# Mutating a minibinder against an AadA C-terminal domain protein

The target was an adenylyltransferase AadA C-terminal domain-containing protein from Bacillota: MGNIPKDGYQLKKFGITQKIEDVCYAVDWNILINNMRDNLNTYWLGWWSDCKRFPSISSIVLLFSLRMVEWGVLGVSRLYYTFKQNDITSKVGAGEYALRVVPQRWHKIINESMRLRNGNKKSFYKSVFKRRKDALAYIEFMIQKCNNLFQ

The starting design was a 67-residue minibinder: MSREDRRRLRRILRRLSKMSSREIREILTDSPLFQIFPRGFRRVLKVILQVPDNDLKKAIKAFADFL

The two are predicted to dock like this:
């Protein structure tokens, strides 16, 4: 009866030969979470600020691109999920989670952000300017909600 | 890496392996979420991203089982 070492037999089929000690080298979960906090407060906050400044390239892209609205709204929602649950989820999963944990005033922009993924081709918004305003307000709200978890 | 953190990362990989190929690729290319993985994990995941969609879930499951 022998010890069977973890040699990554199934991984080698995909061309992956790294040893487990090299793969597991040197980081704890708290450091990873703190890196995500830094990313939130530098990258995401900076992007939000650029989008708020009108006119800017980021502001114009957010105004006309549902994909950028999705990316911002569902992106910060995924960060909140990870900070709260210590786990990952899909963009739709993050939006569904956000609907359960944020006030109803945010539900329209969250549902708009998911609508193509949910098969709804018609925007819930009559105005892209209102949609942009709601997206920016939601992203600011979620950045603050995330930061409040670490008070 | 502590045993607790290894178990958490294994669980995350197993959950990831149950998602669609589209969702897996979105998560692994989104820089904030990709940063929860240590550098060694990221190297392996970059190689996994090169496999065809039919093999992507299997490769991620194999990685989870490796841990």
């Amino acid at each position: 009866m022998g010890n069977i070492p973890k040699d990554g037999y199934q991984l080698k089929k995909f061309g992956i030969t790294q040893k487990i000690e090299d793969v597991c080298y040197a980081v704890d979960w708290n450091i990873l979470i703190n890196n995500m906090r830094d990313n939130l407060n530098t990258y995401w906050l900076g992007w939000w600020s650029d989008c708020k400044r009108f006119p800017s390239i980021s502001s114009i892209v957010l105004l006309f691109s549902l994909r950028m609205v999705e990316w911002g709204v569902l992106g910060v929602s995924r960060l909140y999920y990870t900070f709260k649950q210590n786990d990952i989820t899909s963009k739709v999963g993050a939006g569904e989670y956000a609907l359960r944990v944020v006030p109803q005033r945010w539900h329209k922009i969250i549902n708009e952000s998911m609508r193509l993924r949910n098969g709804n081709k018609k925007s819930f918004y009559k105005s892209v300017f209102k949609r942009r305003k709601d997206a920016l307000a939601y992203i600011e709200f979620m950045i603050q909600k995330c930061n409040n978890l670490f008070q | 890496m502590s045993r607790e953190d290894r178990r958490r990362l294994r669980r995350i990989l197993r959950r990831l392996s149950k998602m669609s190929s589209r969702e897996i690729r979105e998560i692994l290319t989104d820089s904030p979420l990709f940063q929860i993985f240590p550098r060694g994990f990221r190297r392996v995941l970059k190689v996994i991203l090169q496999v065809p969609d039919n093999d992507l879930k299997k490769a991620i499951k194999a990685f989870a089982d490796f841990l």

The target's site was largely hydrophobic, running from Leu11, Phe14 and Ile16 past Val23 and Cys24 to Trp29 and Ile88, with charges at Arg78, Asp87 and Arg117. All five binder helices reached it. Every structure and binding change here was predicted by computation rather than observed. Each design was built on the best so far, the baseline, and compared with it.

## M19K + A59T

With M19K + A59T introduced, predicted affinity fell. Binder Lys19 lost methionine's packing against target Thr89, while Thr59 in binder helix 5 traded contact with target Phe14 for a hydrogen bond to Gln10. Either loss of nonpolar contact could have been responsible.

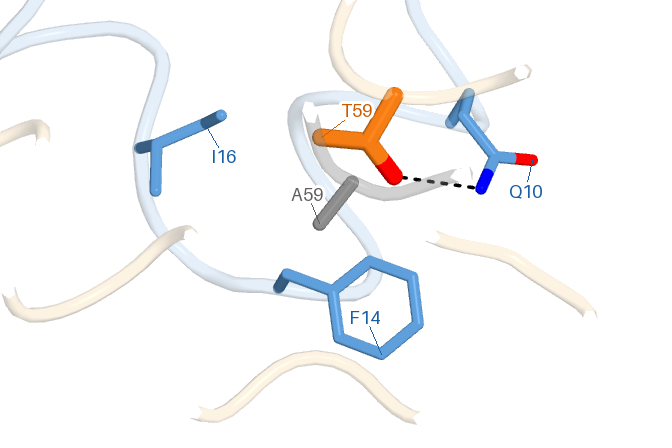
A59T, with the old side chain gray, the new one orange, and target Gln10, Phe14 and Ile16 blue. Each close-up shows one of several predicted models, with close polar atoms joined by dashes; a bond that most other predictions lack is treated as absent in the text.

## D55E

The modelled interface for D55E was likely as good as the baseline's. This binder loop aspartate had rested against target Phe14, which the longer glutamate only grazed, suggesting that the contact mattered little. The mutation was not kept.

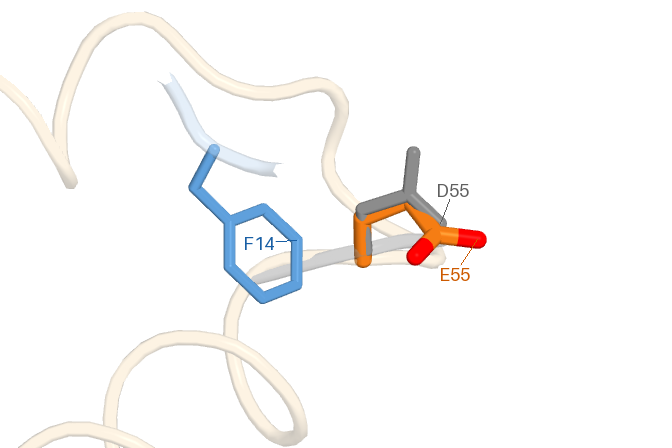
D55E beside target Phe14.

## M1A

With M1A in place, the target was predicted to be engaged about as well as before. The binder's first residue lost its backbone hydrogen bond to target Cys24 but still touched it and reached Val27, perhaps an even trade. The baseline stayed.

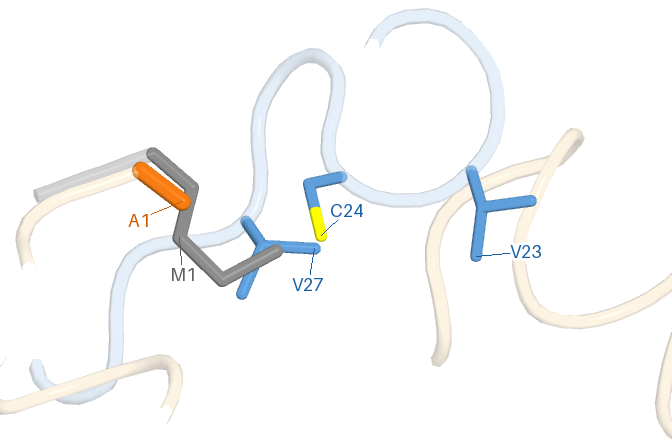
M1A with target Val23, Cys24 and Val27.

## L16F + A62L

Under L16F + A62L, computed affinity dropped sharply. Leu16 in binder helix 1 had met target Ile88, and Ala62 in helix 5 had met target Gln10 and Leu11. Either larger replacement may have crowded the interface, but no reliable pose emerged to show it.

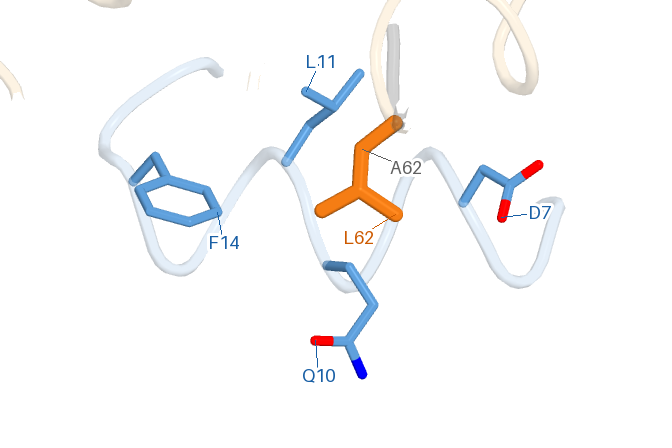
A62L with target Gln10, Leu11 and Phe14.

## I27K + F41W

Binding was modelled for I27K + F41W, which hurt it badly and left the complex uncertain. Ile27 in binder helix 2 had touched target Ile88, and Phe41 in helix 4 had covered target Val23 and Cys24. Burying a charge or adding a wider ring could have disrupted these hydrophobic contacts.

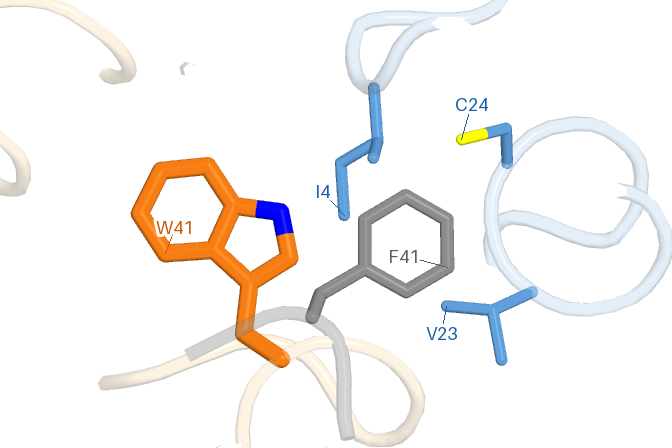
F41W near target Val23 and Cys24.

## F66E

With F66E introduced, predicted affinity held steady, and the baseline was retained. In binder helix 5, glutamate lost the ring's contacts with target Asp7 and Gly8 but still lay against Leu11 and Ile20, so an aromatic group appeared dispensable.

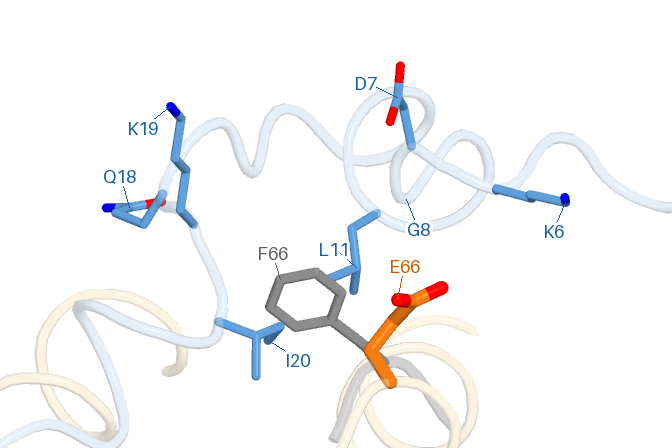
F66E with target Asp7, Gly8, Leu11 and Ile20.

## A59W

The computed interface for A59W was likely far poorer than the baseline's. Binder Ala59 had sat against target Phe14, where an indole probably lacked room, although the new pose was too uncertain to confirm a clash.

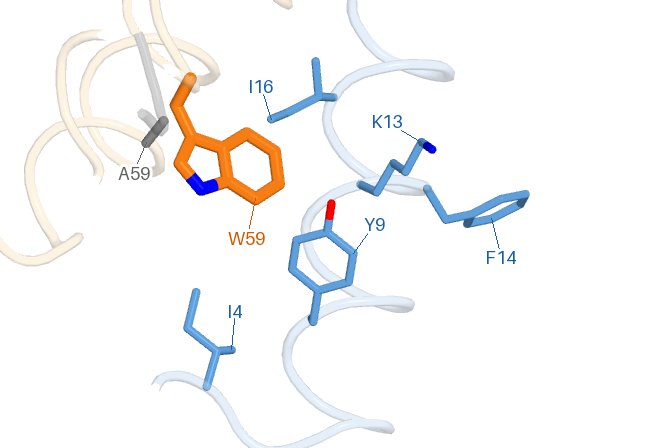
A59W near target Lys13, Phe14 and Ile16.

## I12F + P32V

With I12F + P32V in place, predicted engagement was much weaker, with no dependable pose. Binder Ile12 had nestled among target Trp29, Asp87 and Ile88, and Pro32 in binder helix 3 had met target Asn39 and Trp44. The ring may have fitted badly, or proline's backbone constraint may have mattered.

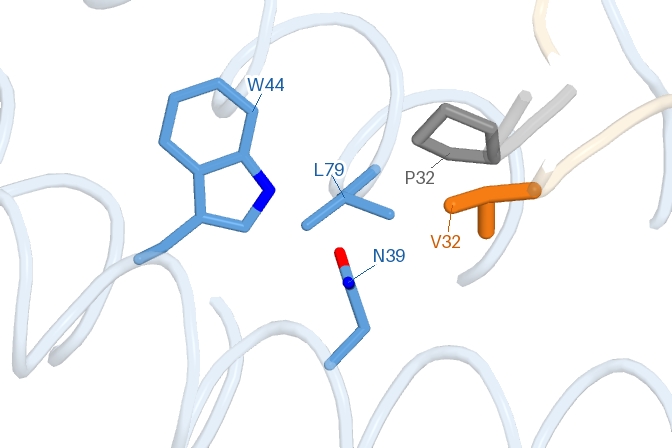
P32V with target Asn39, Trp44 and Leu79.

## D5W

Under D5W, expected affinity went down steeply. Asp5 in binder helix 1 had hydrogen-bonded to the backbone of target Trp29. Tryptophan added bulk and removed the acceptor oxygens, a plausible cause, though the binder could not be placed reliably.

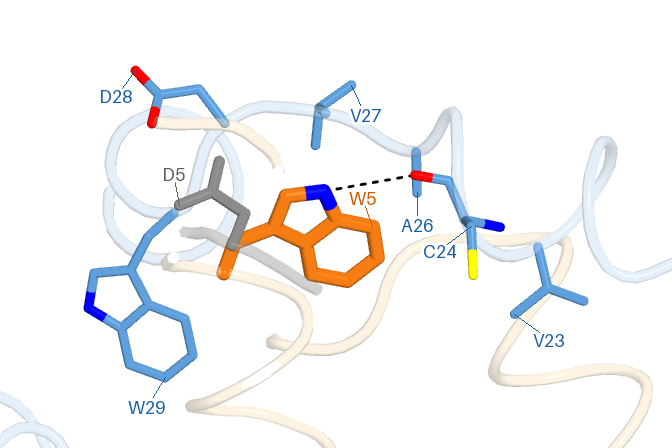
D5W near target Val27, Asp28 and Trp29.

## R6F + A59I

Binding was computed for R6F + A59I, which weakened it greatly and gave no trustworthy pose. Arg6 in binder helix 1 had only brushed target Ile20 and Cys24. Enlarging binder Ala59 against target Phe14 was again suspect, but the two effects could not be separated.

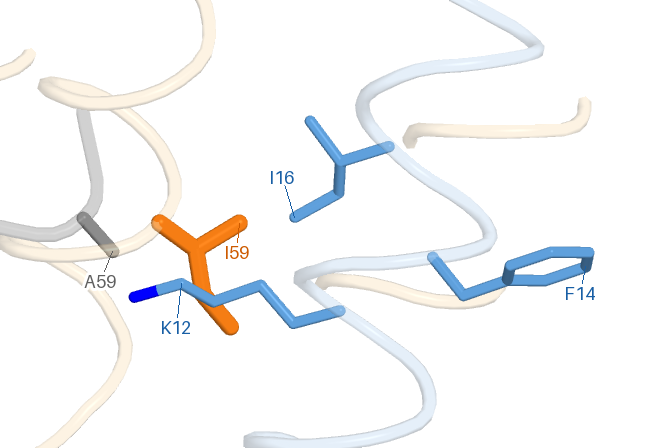
A59I with target Lys12, Phe14 and Ile16.

## A59E

With A59E introduced, modelled affinity fell and the pose became uncertain. A carboxylate replaced the binder methyl group facing target Phe14. Every larger residue tried here, polar or not, had accompanied a decline, pointing to limited space.

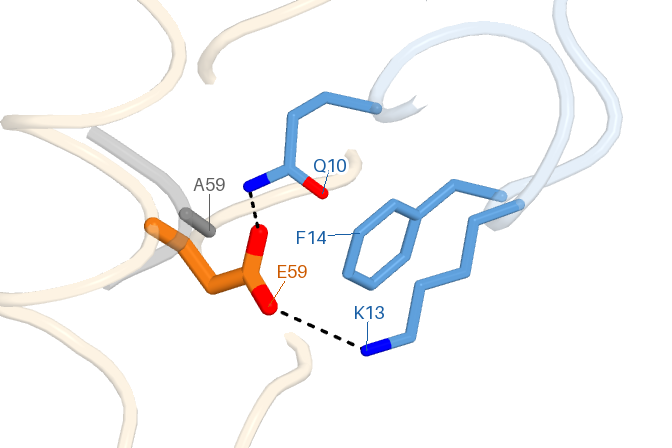
A59E near target Gln10, Lys13 and Phe14.

## R8V

The predicted interface for R8V was likely much worse than the baseline's. Arg8 in binder helix 1 had lain against target Trp29. Short, branched valine may have missed the indole or unsettled the helix; there was no reliable structure to decide.

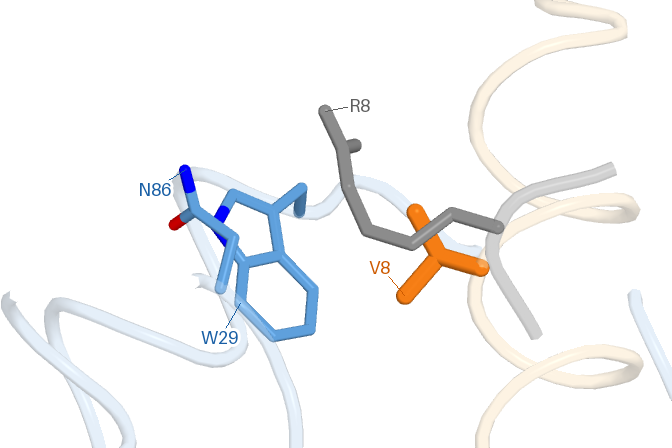
R8V with target Trp29 and Asn86.

## D5T

With D5T in place, the target was predicted to be engaged better. Binder Thr5 kept both the packing and the backbone hydrogen bond with target Trp29, and added contacts with Val27 and Asp28. Threonine apparently suited this spot by pairing a hydroxyl with a compact nonpolar surface. This became the baseline.

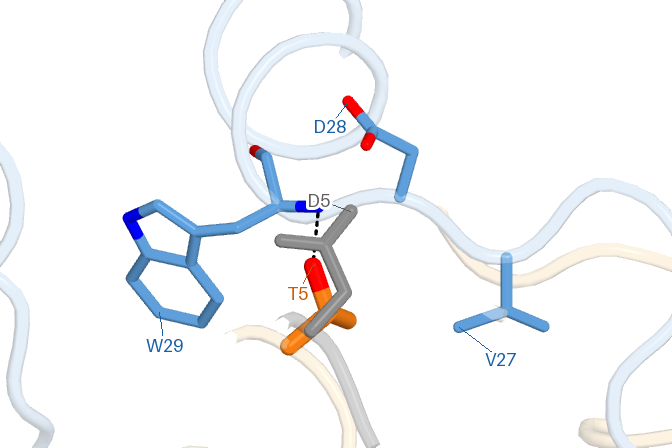
D5T beside target Val27, Asp28 and Trp29.

## L9Y + R43F

Under L9Y + R43F, computed affinity went down sharply. Tyr9 in binder helix 1 retained target Trp29 and reached Leu32, while Phe43 in helix 4 settled against target Gln18, which arginine had only skimmed. However, binder Thr5 lost its hydrogen bond to target Trp29 and its contact with Asp28, which may have outweighed the added packing.

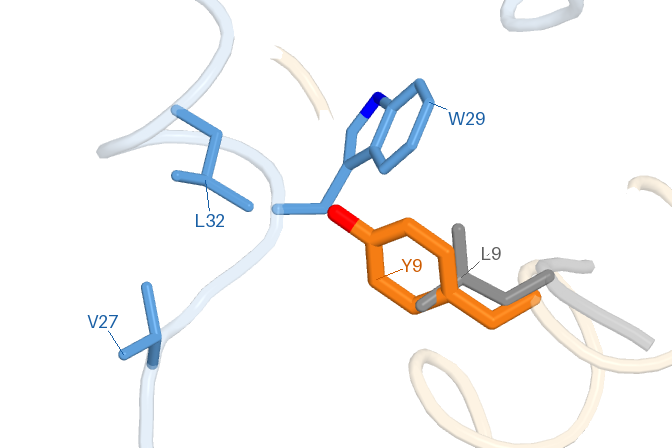
L9Y with target Val27, Trp29 and Leu32.

## R15K + F66E

Binding was modelled for R15K + F66E, which helped it, and both mutations were carried forward. Lys15 in binder helix 1 preserved the salt bridge to target Asp87 and the hydrogen bond to the Ile88 backbone, adding packing against both and a hydrogen bond to Tyr81. Binder Glu66 gave up target Val23 but hydrogen-bonded to the Gly8 backbone. F66E alone had been neutral on the earlier baseline, so lysine or the combination may have supplied the gain.

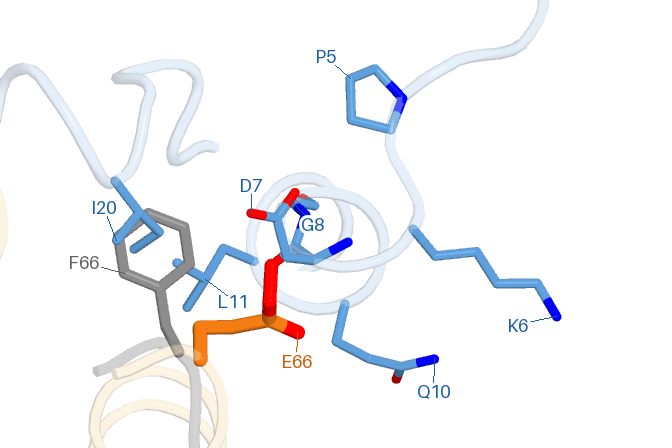
F66E near target Gly8, Leu11 and Ile20.

## V47Q

With V47Q introduced, expected affinity stayed about level, and the mutation was not kept. Glutamine in binder helix 4 touched target Ile16 as valine had, perhaps through its methylene groups, although binder Val44 lost its own contact with that residue.

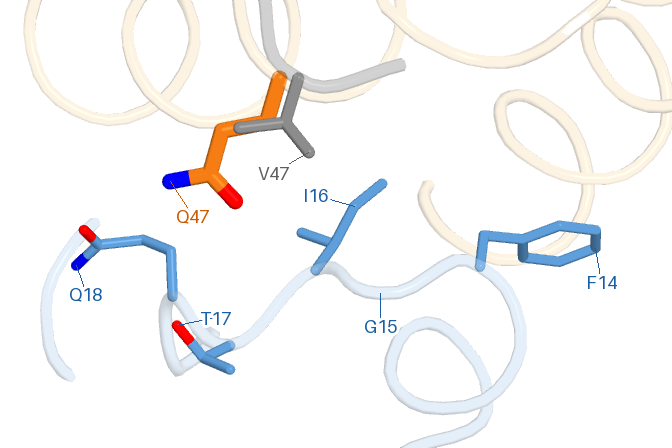
V47Q with target Gly15, Ile16 and Gln18.

## I12T + V44T

The modelled interface for I12T + V44T was likely far weaker than the baseline's, and its geometry was unresolved. Binder Ile12 had bridged target Trp29 and Ile88, while Val44 in binder helix 4 had met target Ile16, Gln18 and Val23. Threonine kept the branching but probably put hydroxyls where they were costly to bury.

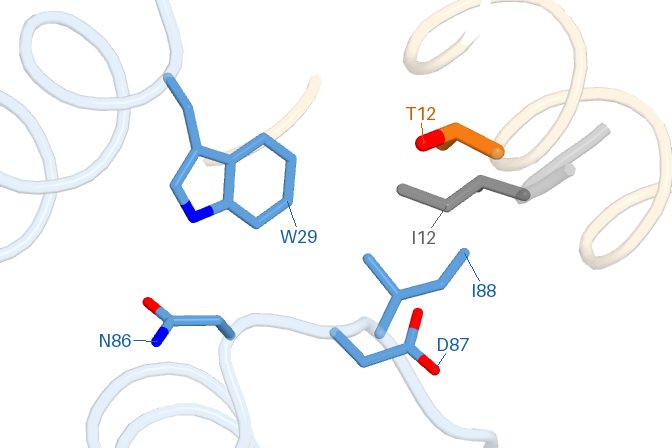
I12T near target Trp29, Asp87 and Ile88.

## E23D + F37M

With E23D + F37M in place, predicted engagement was far better, and the pair joined the baseline. In a binder loop, Met37 settled against target Leu32, which phenylalanine had hardly reached. The shorter Asp23 in binder helix 2 drew away from target Ser90. Binder Thr5 also regained target Val27 and Asp28, while binder Pro32 left target Asn39 and Trp44. Flexible methionine may have allowed better seating, but neither mutation was tested alone.

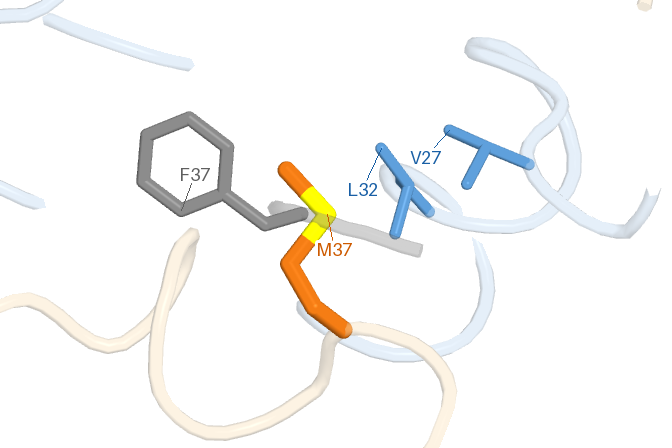
F37M with target Val27 and Leu32.

## L33G + V47K

Under L33G + V47K, computed affinity went down. Leu33 in binder helix 3 had contacted target Trp29, Leu32 and Met36, and glycine gave up nearly all of that. Binder Lys47 kept target Ile16 but lost Gly15. The missing leucine seemed the likelier cause, though lysine could have contributed.

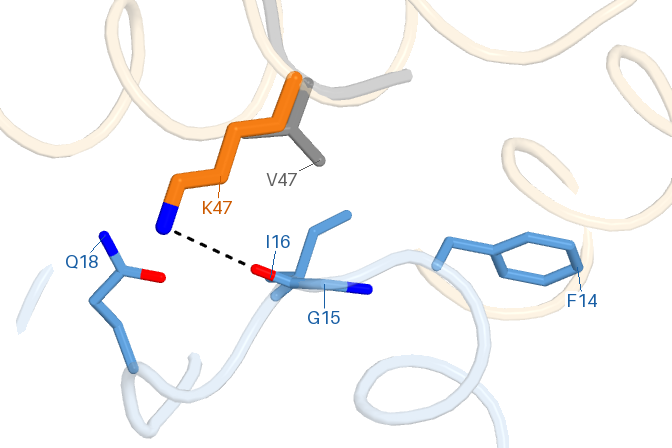
V47K near target Gly15, Ile16 and Gln18.

## D5T + R15K + E23D + F37M + F66E

The best design carried these five mutations and was predicted, with a confident interface, to bind far better than the start: MSRETRRRLRRILRKLSKMSSRDIREILTDSPLFQIMPRGFRRVLKVILQVPDNDLKKAIKAFADEL

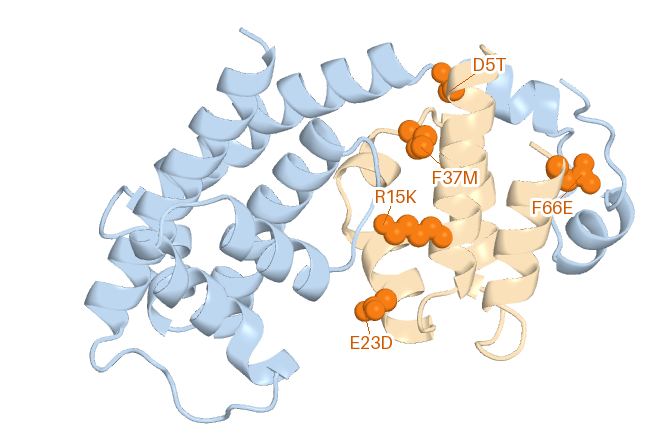
The final complex, with the target pale blue, the binder pale orange and the mutated side chains as orange spheres.

## What this target wanted

The predictions favored a closely fitted hydrophobic face. Binder Ile12, Leu33 and the long Arg8 surrounded target Trp29, with binder Leu16 on target Ile88 and binder Met37 on target Leu32. Binder Phe41 and Val44 covered target Ile16, Val23 and Cys24, and a small alanine at binder position 59 suited target Phe14.

Among polar contacts, they favored a compact hydrogen-bonding threonine at binder position 5. The best design also kept salt bridges from binder Arg11 and Lys15 to target Asp87, and from binder Glu26 and Asp30 to target Arg117 and Arg78, respectively. Binder positions 1, 47, 55 and 66 tolerated the single mutations tried.

The predictions argued most directly against enlarging binder Ala59, putting tryptophan at position 5, or replacing Arg8 with valine. Paired mutations suggested also avoiding extra bulk, buried polar groups or cavities in the hydrophobic face.